The binder covered a surface of helices and neighbouring loops, mixing small and aliphatic side chains with a few basic ones, on the phosphocarrier protein HPr of the Thermosulfurimonas phosphotransferase system. The binder was an antibody Fv, numbered here sequentially along each chain. All structures and outcomes were computed by a model, and none was confirmed by experiment.

Target: MKIEEEIEIKGRLGLHARPAAKLAKALNGLKAQVLIGRGEKLVDARSILDVLTLAASAGTRLRIVAEGEEAEKALNEIKRVLEAYA

Starting design: VH: QVQLVQSGAEVKKPGASVKVSCKASGYTFEDYLINWVRQATGQGLEWMGGMLPIDGSTGYAQKFQGRVTMTTNTAISTAYMELSSLRSEDTAVYYCVRLSTSPYEGDRHFYFDPWGQGTLVTVSS VL: QSVLTQPPSASGTPGQRVTISCSGSSSDFGRFTISWYQQLPGTAPKLLIYSNNKRPSGVPDRFSGSKSGTSASLAIGGLQSEDEADYYCAARDINRVLYTVFGGGTRLTVL

Structure prediction before any mutation:
């Protein structure tokens, strides 16, 4: 199962270290490969340092690609984490 | 009020190791990368590497790969840099520095602030 | 391999305006953001300019930064004797967010 969705970063501090760490933690143990990115750059959403390379400030539109048995659950967890920083 | 306070000067022989500490205060330690920058006497600034305390991720300059280890103890807001197989050209002042970003920028821009006071490491035979 | 080139020295008299350049070695210099650091003799570096042209609180407005195309500049107006220091530019490597490149530094003398 492969799901793709675009999400706008709304938190005033953007996708900084704390939300990036929460994303990685929320995906822990889920049976899905998750990529997050902008433009042509997609990185592993479980990699905090790679997520930080996106330099996603408030208003940045990010593409989420989730693939695997739990792809929908992984996408929902990402939305939940990012919503908490809106 | 944000501060980085480093351990004292060290004198080492070639082949030894040194471990410099950097105690942070005045901010949420886990949220920011700590970087290490060195400066040999009369020379410029040289970036060594950085690490993210919240998960222990590190990135080292190629020159120091295999010789440098950066760690933290988050319970006491302290970062460490260990450099092994010391040579005379490793004589330098070693700085810890926080990698910061402005919360008011549209795009995130990283910069070094604050800096620790520096730790002189002298390697002599 | 990224290189930032600064003149090794600069000088001026009190009240003058002096500029210090910082040049990248590639055409993609426009994608970097530049920060500037002042290092007074015997002290740690201190942030002077971030995001190409922004001043942190406590930095006098006679310090200004700019960036265009292939280079960046630090300008110091109304030069004062306490401005005698080493000045470093730094850029973040676009492809490796952890990596930072420093310029070679410029020693400013005030006469």

## Heavy Asp55 to Glu

Substituting heavy Asp55 to Glu, in CDR-H2, lowered predicted affinity. The aspartate had rested against target Ile48. Glutamate kept the charge and added a methylene, but the candidate could not be placed reliably, so its contacts were unknown. The starting design remained the incumbent.

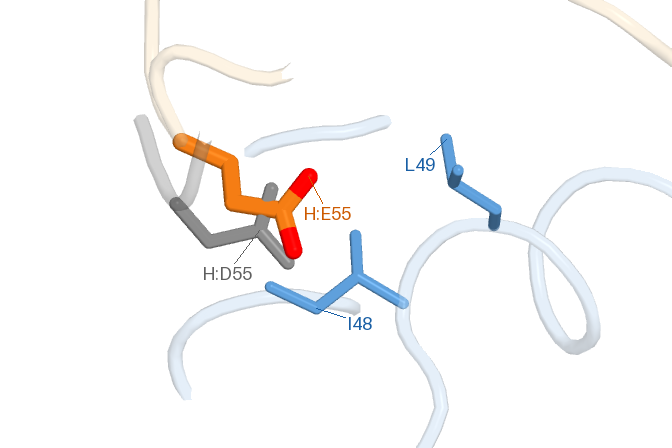
Heavy Asp55 to Glu near target Ile48 and Leu49, with the old side chain gray, the new one orange and target residues blue. Throughout, dashed lines are the polar contacts of just the one model drawn; the description keeps to bonds found in a majority of the models.

## Heavy Leu52 to Arg and Asp55 to Glu

Pairing heavy Leu52 to Arg with heavy Asp55 to Glu also gave lower predicted affinity. The leucine had lain against target Ile48 and Leu49, a hydrophobic patch with little to offer a charged group. The pose was uncertain, and since Glu55 had been unfavorable alone, the arginine's share was unclear. Neither was kept.

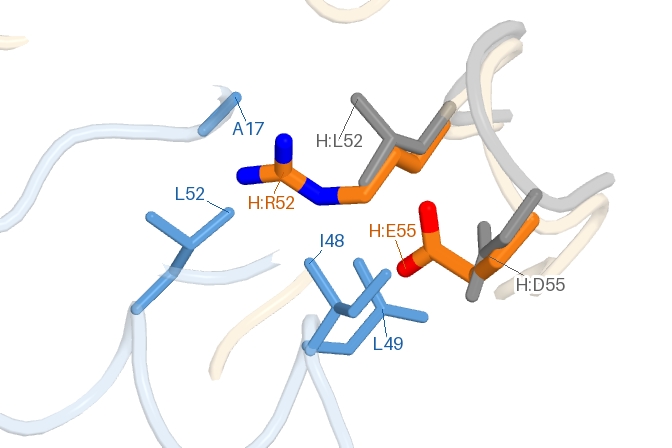
Heavy Leu52 to Arg and Asp55 to Glu, overlaid on the earlier pose near target Ala17, Ile48, Leu49 and Leu52.

## Heavy Ile54 to Trp

Predicted affinity was lower with heavy Ile54 to Trp. This CDR-H2 isoleucine had sat against target Ala21, where a small side chain lets a partner approach the helix closely. An indole may have been too bulky there, though no dependable pose emerged to show it. Ile54 stayed.

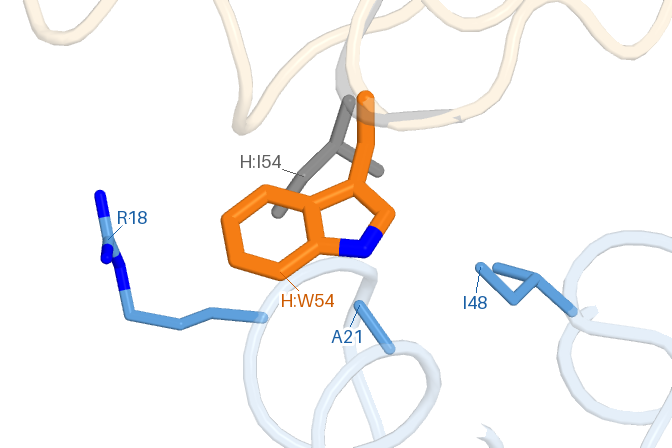
Heavy Ile54 to Trp, overlaid on the earlier pose near target Arg18, Ala21 and Ile48.

## Heavy Arg108 to Ile

Heavy Arg108 to Ile, in CDR-H3, raised predicted affinity. The arginine had lain against target His16, Ala55 and Ser57. Isoleucine fitted against target Gly14, Ala55, Ala56 and Ser57, and its backbone hydrogen-bonded to that of Ala55.

Nearby, heavy Gly106 gained a backbone hydrogen bond with target Arg38, while heavy Asp107 gained a salt bridge to Arg38 and a backbone hydrogen bond with target Ser57. A compact hydrophobic side chain probably let CDR-H3 settle closer to these small loop residues. The candidate became the incumbent.

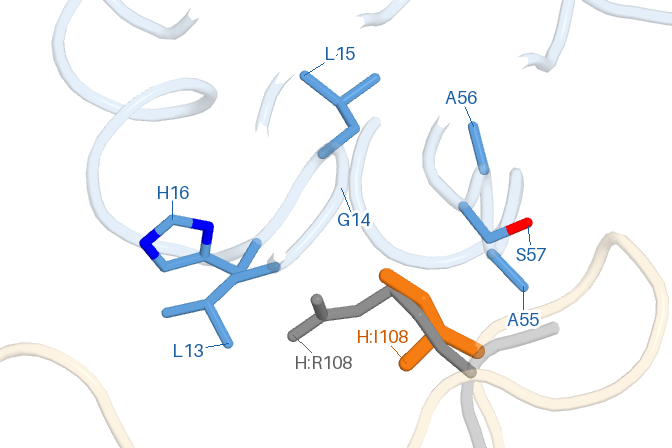
Heavy Arg108 to Ile among target Gly14, His16, Ala55, Ala56 and Ser57.

## Heavy Asp31 to Ile and Asp107 to Glu

A candidate combining heavy Asp31 to Ile with heavy Asp107 to Glu had much lower predicted affinity. Asp31, in CDR-H1, had formed a salt bridge with target Arg18, and Asp107 had engaged target Arg38 and Ser57. One substitution removed a charge and the other extended its reach, but without a trustworthy pose their effects could not be separated. The pair was dropped.

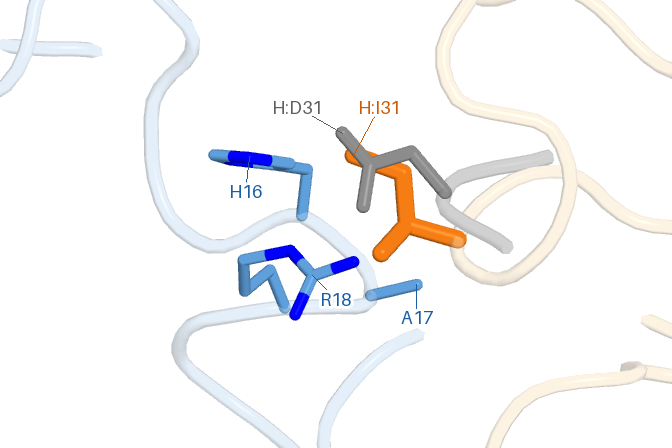
Heavy Asp31 to Ile, overlaid on the earlier pose near target His16, Ala17 and Arg18.

## Heavy Leu33 to Ile

With heavy Leu33 to Ile, predicted affinity was higher. The CDR-H1 leucine had only grazed target Leu52, and the isoleucine made no consistent contact, so the contacts did not explain the gain. Branching nearer the backbone may have helped shape the loop. Ile33 was carried forward.

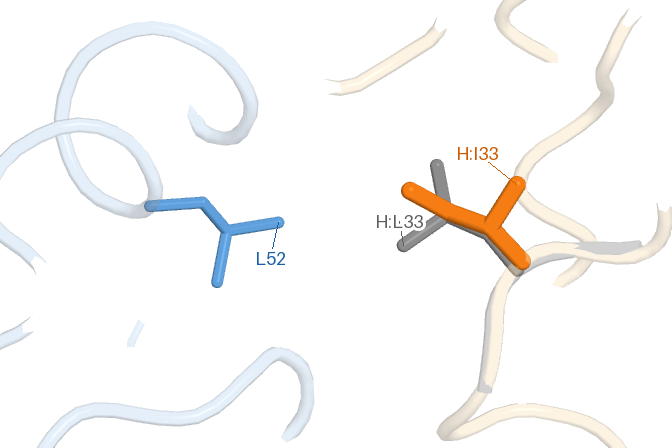
Heavy Leu33 to Ile near target Leu52.

## Heavy Asp31 to Ile and light Tyr99 to Phe

Together, heavy Asp31 to Ile and light Tyr99 to Phe produced higher predicted affinity. Ile31 gave up the salt bridge but still leaned on target Arg18, whose aliphatic stem can accommodate a nonpolar neighbour. Light position 99, in CDR-L3, had no lasting target contact with either ring. Elsewhere, heavy Leu52 picked up contact with target Leu49, and heavy Ile108 lost touch with target Gly14.

Neither substitution could be credited alone, but the Asp31 salt bridge was evidently dispensable here. That cast suspicion on Glu107 in the earlier pairing, although the backgrounds differed. Both substitutions joined the incumbent.

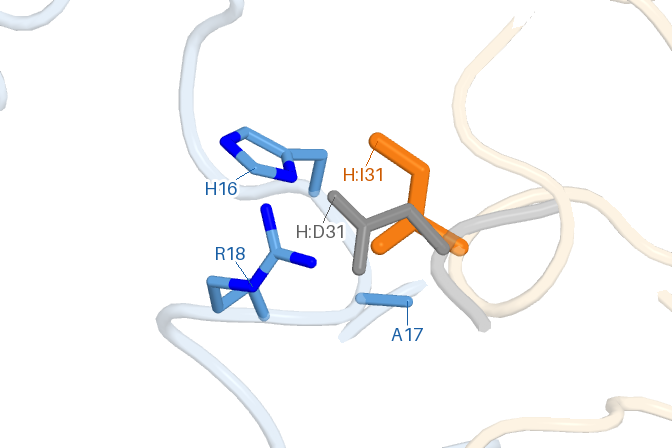
Heavy Asp31 to Ile beside target His16, Ala17 and Arg18.

## Heavy Ile108 to Gly

Predicted affinity fell sharply with heavy Ile108 to Gly. Glycine only brushed target Arg38 and Ala55, losing the packing along Ala55 to Ser57 and the backbone bond to Ala55. Heavy Gly106 also lost its bond to target Arg38, and heavy Leu52 its contact with target Leu49.

New contacts from heavy Glu30, Ile31 and Glu105, to target Arg18, His16 and Ser57 respectively, did not compensate. The isoleucine seemed to anchor CDR-H3, and it was retained.

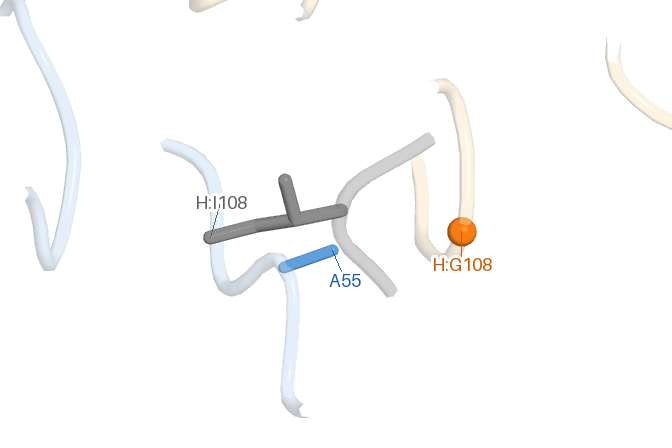
Heavy Ile108 to Gly near target Ala55, with the old binder overlaid on the new pose.

## Heavy Ile54 to Asn and Ile108 to Thr

Heavy Ile54 to Asn plus heavy Ile108 to Thr left predicted affinity far lower. Ile54 had by then covered target Ala17, Arg18 and Ala21, while Ile108 held the target loop from Ala55 to Ser57. Both replacements were smaller and more polar, plausibly weakening hydrophobic packing at both sites, but the binding mode was unresolved. The incumbent stood.

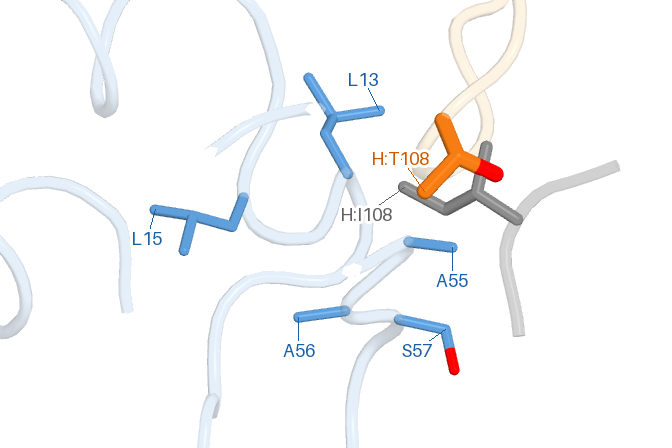
Heavy Ile108 to Thr near target Leu13, Ala55, Ala56 and Ser57.

## Heavy Asp107 to Gln and light Thr100 to Glu

Predicted affinity rose with heavy Asp107 to Gln and light Thr100 to Glu. The neutral glutamine lost the salt bridge to target Arg38 but preserved the backbone hydrogen bond with target Ser57. Light position 100, in CDR-L3, had no persistent target contact before or after. The contacts did not account for the gain, though another salt bridge had proved expendable. Both substitutions were kept.

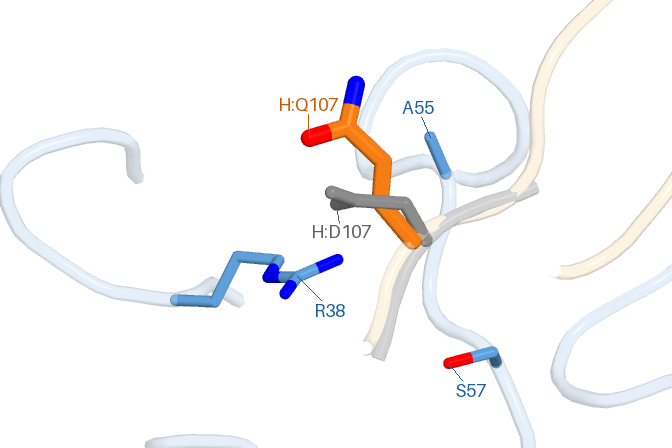
Heavy Asp107 to Gln near target Arg38, Ala55 and Ser57.

## Heavy Leu52 to Met and Ser57 to Ala

Two CDR-H2 substitutions, heavy Leu52 to Met and heavy Ser57 to Ala, gave lower predicted affinity. Methionine met target Ala17 as the leucine now did, and alanine met target Leu49 as the serine had. The unchanged partners offered no explanation, though a more flexible side chain or the missing hydroxyl might have mattered. Neither was adopted.

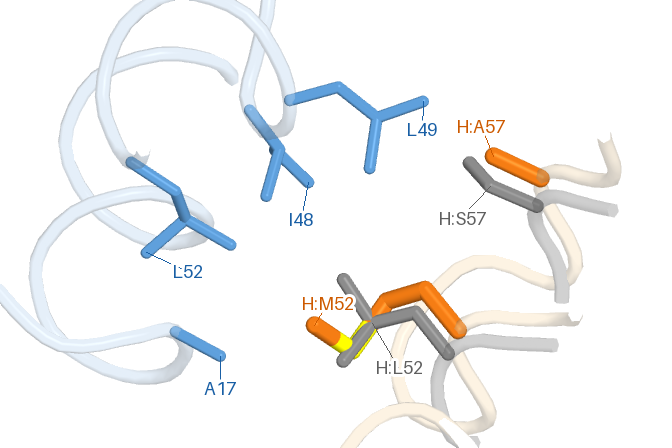
Heavy Leu52 to Met and Ser57 to Ala near target Ala17, Ile48, Leu49 and Leu52.

## Heavy Asp55 to Tyr

Heavy Asp55 to Tyr brought a large drop in predicted affinity. Tyrosine lay against target Ile48 just as aspartate had, so its ring found no new partner. Taken with the glutamate result, this suggested that the position suited a short side chain. Asp55 remained.

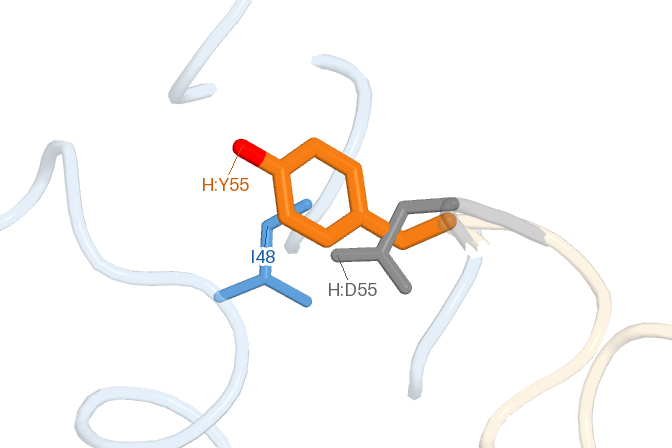
Heavy Asp55 to Tyr beside target Ile48.

## Heavy Ile54 to Arg and light Arg96 to Ser

For heavy Ile54 to Arg with light Arg96 to Ser, predicted affinity was much lower. The first replaced the packing against target Ala17, Arg18 and Ala21 with a long, positive side chain that Arg18 could repel. The second removed a CDR-L3 arginine that had only skimmed target Thr53. Position 54 was the likelier cause, but the model reached no firm pose. The candidate was set aside.

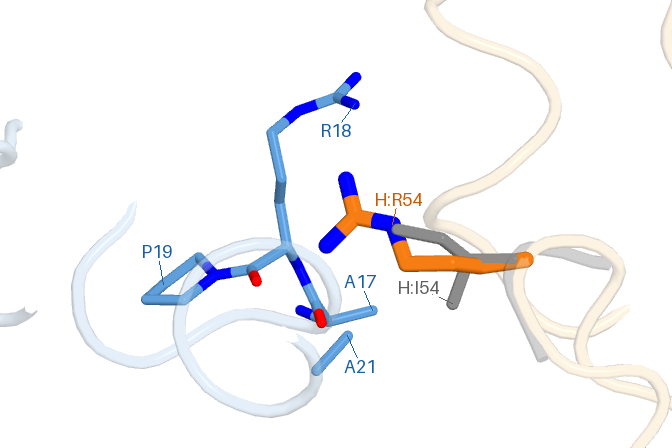
Heavy Ile54 to Arg, overlaid on the earlier pose near target Ala17, Arg18, Pro19 and Ala21.

## Heavy Pro103 to Leu and Ile108 to Gly

Combining heavy Pro103 to Leu and heavy Ile108 to Gly, both in CDR-H3, lowered predicted affinity. Leucine made fuller contact with target Ser57 than proline had, and heavy Phe110 reached target Ala55. Gly108 kept the backbone bond to Ala55 this time but lost the isoleucine's packing.

Hydrogen bonds from heavy Gly106, heavy Gln107 and light Asn95, to target Arg38, Ser57 and Lys41 respectively, also disappeared. The new packing may have partly offset the missing isoleucine, but the incumbent was unchanged.

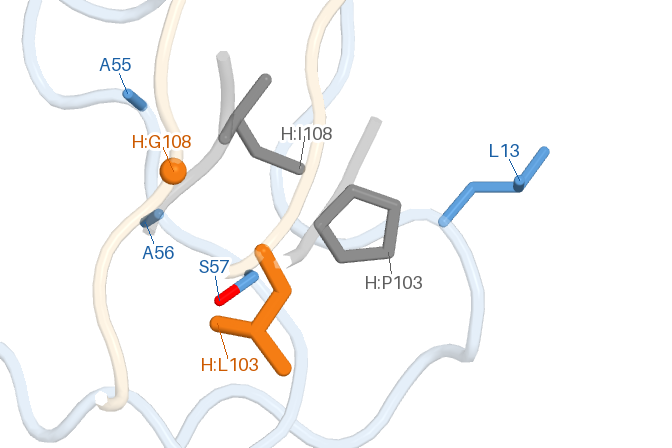
Heavy Pro103 to Leu and Ile108 to Gly near target Leu13, Ala55, Ala56 and Ser57.

## Heavy Asp55 to Phe

Predicted affinity was far lower with heavy Asp55 to Phe. The ring maintained contact with target Ile48, but neighbouring heavy Ile54 lost target Ala17. As both aromatics fared poorly, tyrosine's hydroxyl was unlikely to have been the problem. Added bulk, perhaps compounded by the lost charge, fitted the results better. The substitution was discarded.

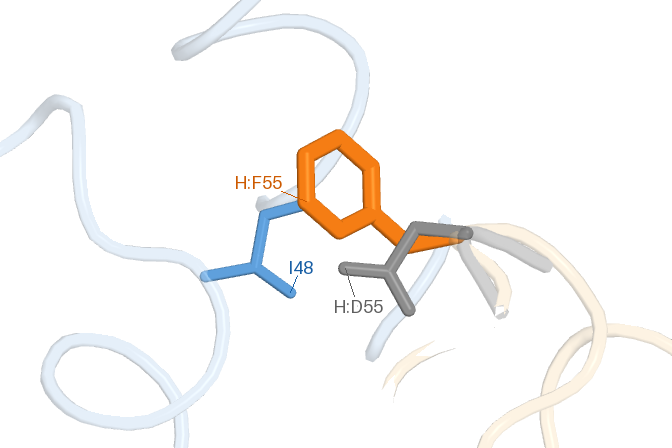
Heavy Asp55 to Phe beside target Ile48.

## Heavy Ile54 to Asp and light Leu98 to Ile

Heavy Ile54 to Asp with light Leu98 to Ile lowered predicted affinity greatly. Aspartate might have paired with target Arg18, but it offered little nonpolar surface for target Ala17 and Ala21. The CDR-L3 substitution reshaped a side chain that had rested on target Leu49. The pose was too uncertain to apportion the loss, and neither was kept.

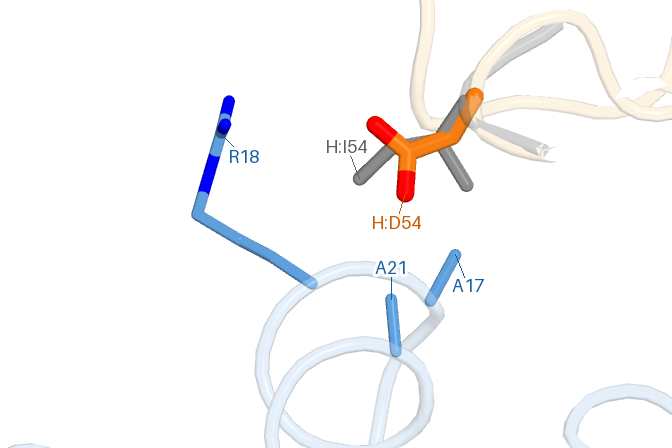
Heavy Ile54 to Asp, overlaid on the earlier pose near target Ala17, Arg18 and Ala21.

## The resulting design

The best design carried heavy Asp31 to Ile, Leu33 to Ile, Asp107 to Gln and Arg108 to Ile, with light Tyr99 to Phe and Thr100 to Glu. Its predicted affinity was far higher than at the start, and its interface was modelled with confidence.

Final design: VH: QVQLVQSGAEVKKPGASVKVSCKASGYTFEIYIINWVRQATGQGLEWMGGMLPIDGSTGYAQKFQGRVTMTTNTAISTAYMELSSLRSEDTAVYYCVRLSTSPYEGQIHFYFDPWGQGTLVTVSS VL: QSVLTQPPSASGTPGQRVTISCSGSSSDFGRFTISWYQQLPGTAPKLLIYSNNKRPSGVPDRFSGSKSGTSASLAIGGLQSEDEADYYCAARDINRVLFEVFGGGTRLTVL

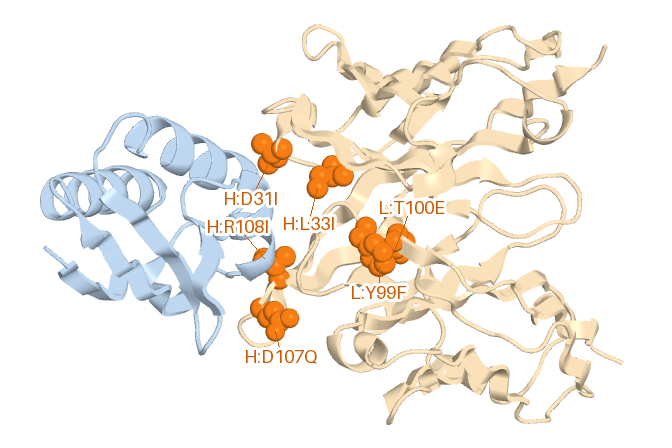
The whole final complex, with the target pale blue, the binder pale orange and side chains that differ from the start as orange spheres.

## What the predictions favored

The predictions favored compact aliphatic side chains against the target's alanines: heavy Ile108 on the loop from Ala55 to Ser57, and heavy Ile54 and Leu52 on the helix bearing Ala17 and Ala21. Backbone hydrogen bonds from heavy positions 106 to 108 secured CDR-H3 to target Arg38, Ala55 and Ser57. Short side chains, heavy Asp55 and Ser57, bordered target Ile48 and Leu49.

The light chain added nonpolar cover, with Val97 on target Leu49, Leu52 and Thr53 and Leu98 on Leu49, while light Ile94 and Asn95 hydrogen-bonded to target Lys41. Target Arg18 accepted heavy Ile31 alongside a salt bridge from heavy Glu30, and acids were not required at heavy 31 or 107.

The predictions argued against glycine at heavy 108, longer or aromatic side chains at heavy 55, and tryptophan at heavy 54. Polar or charged residues at heavy 54 also looked best avoided, although they were tested only alongside other substitutions.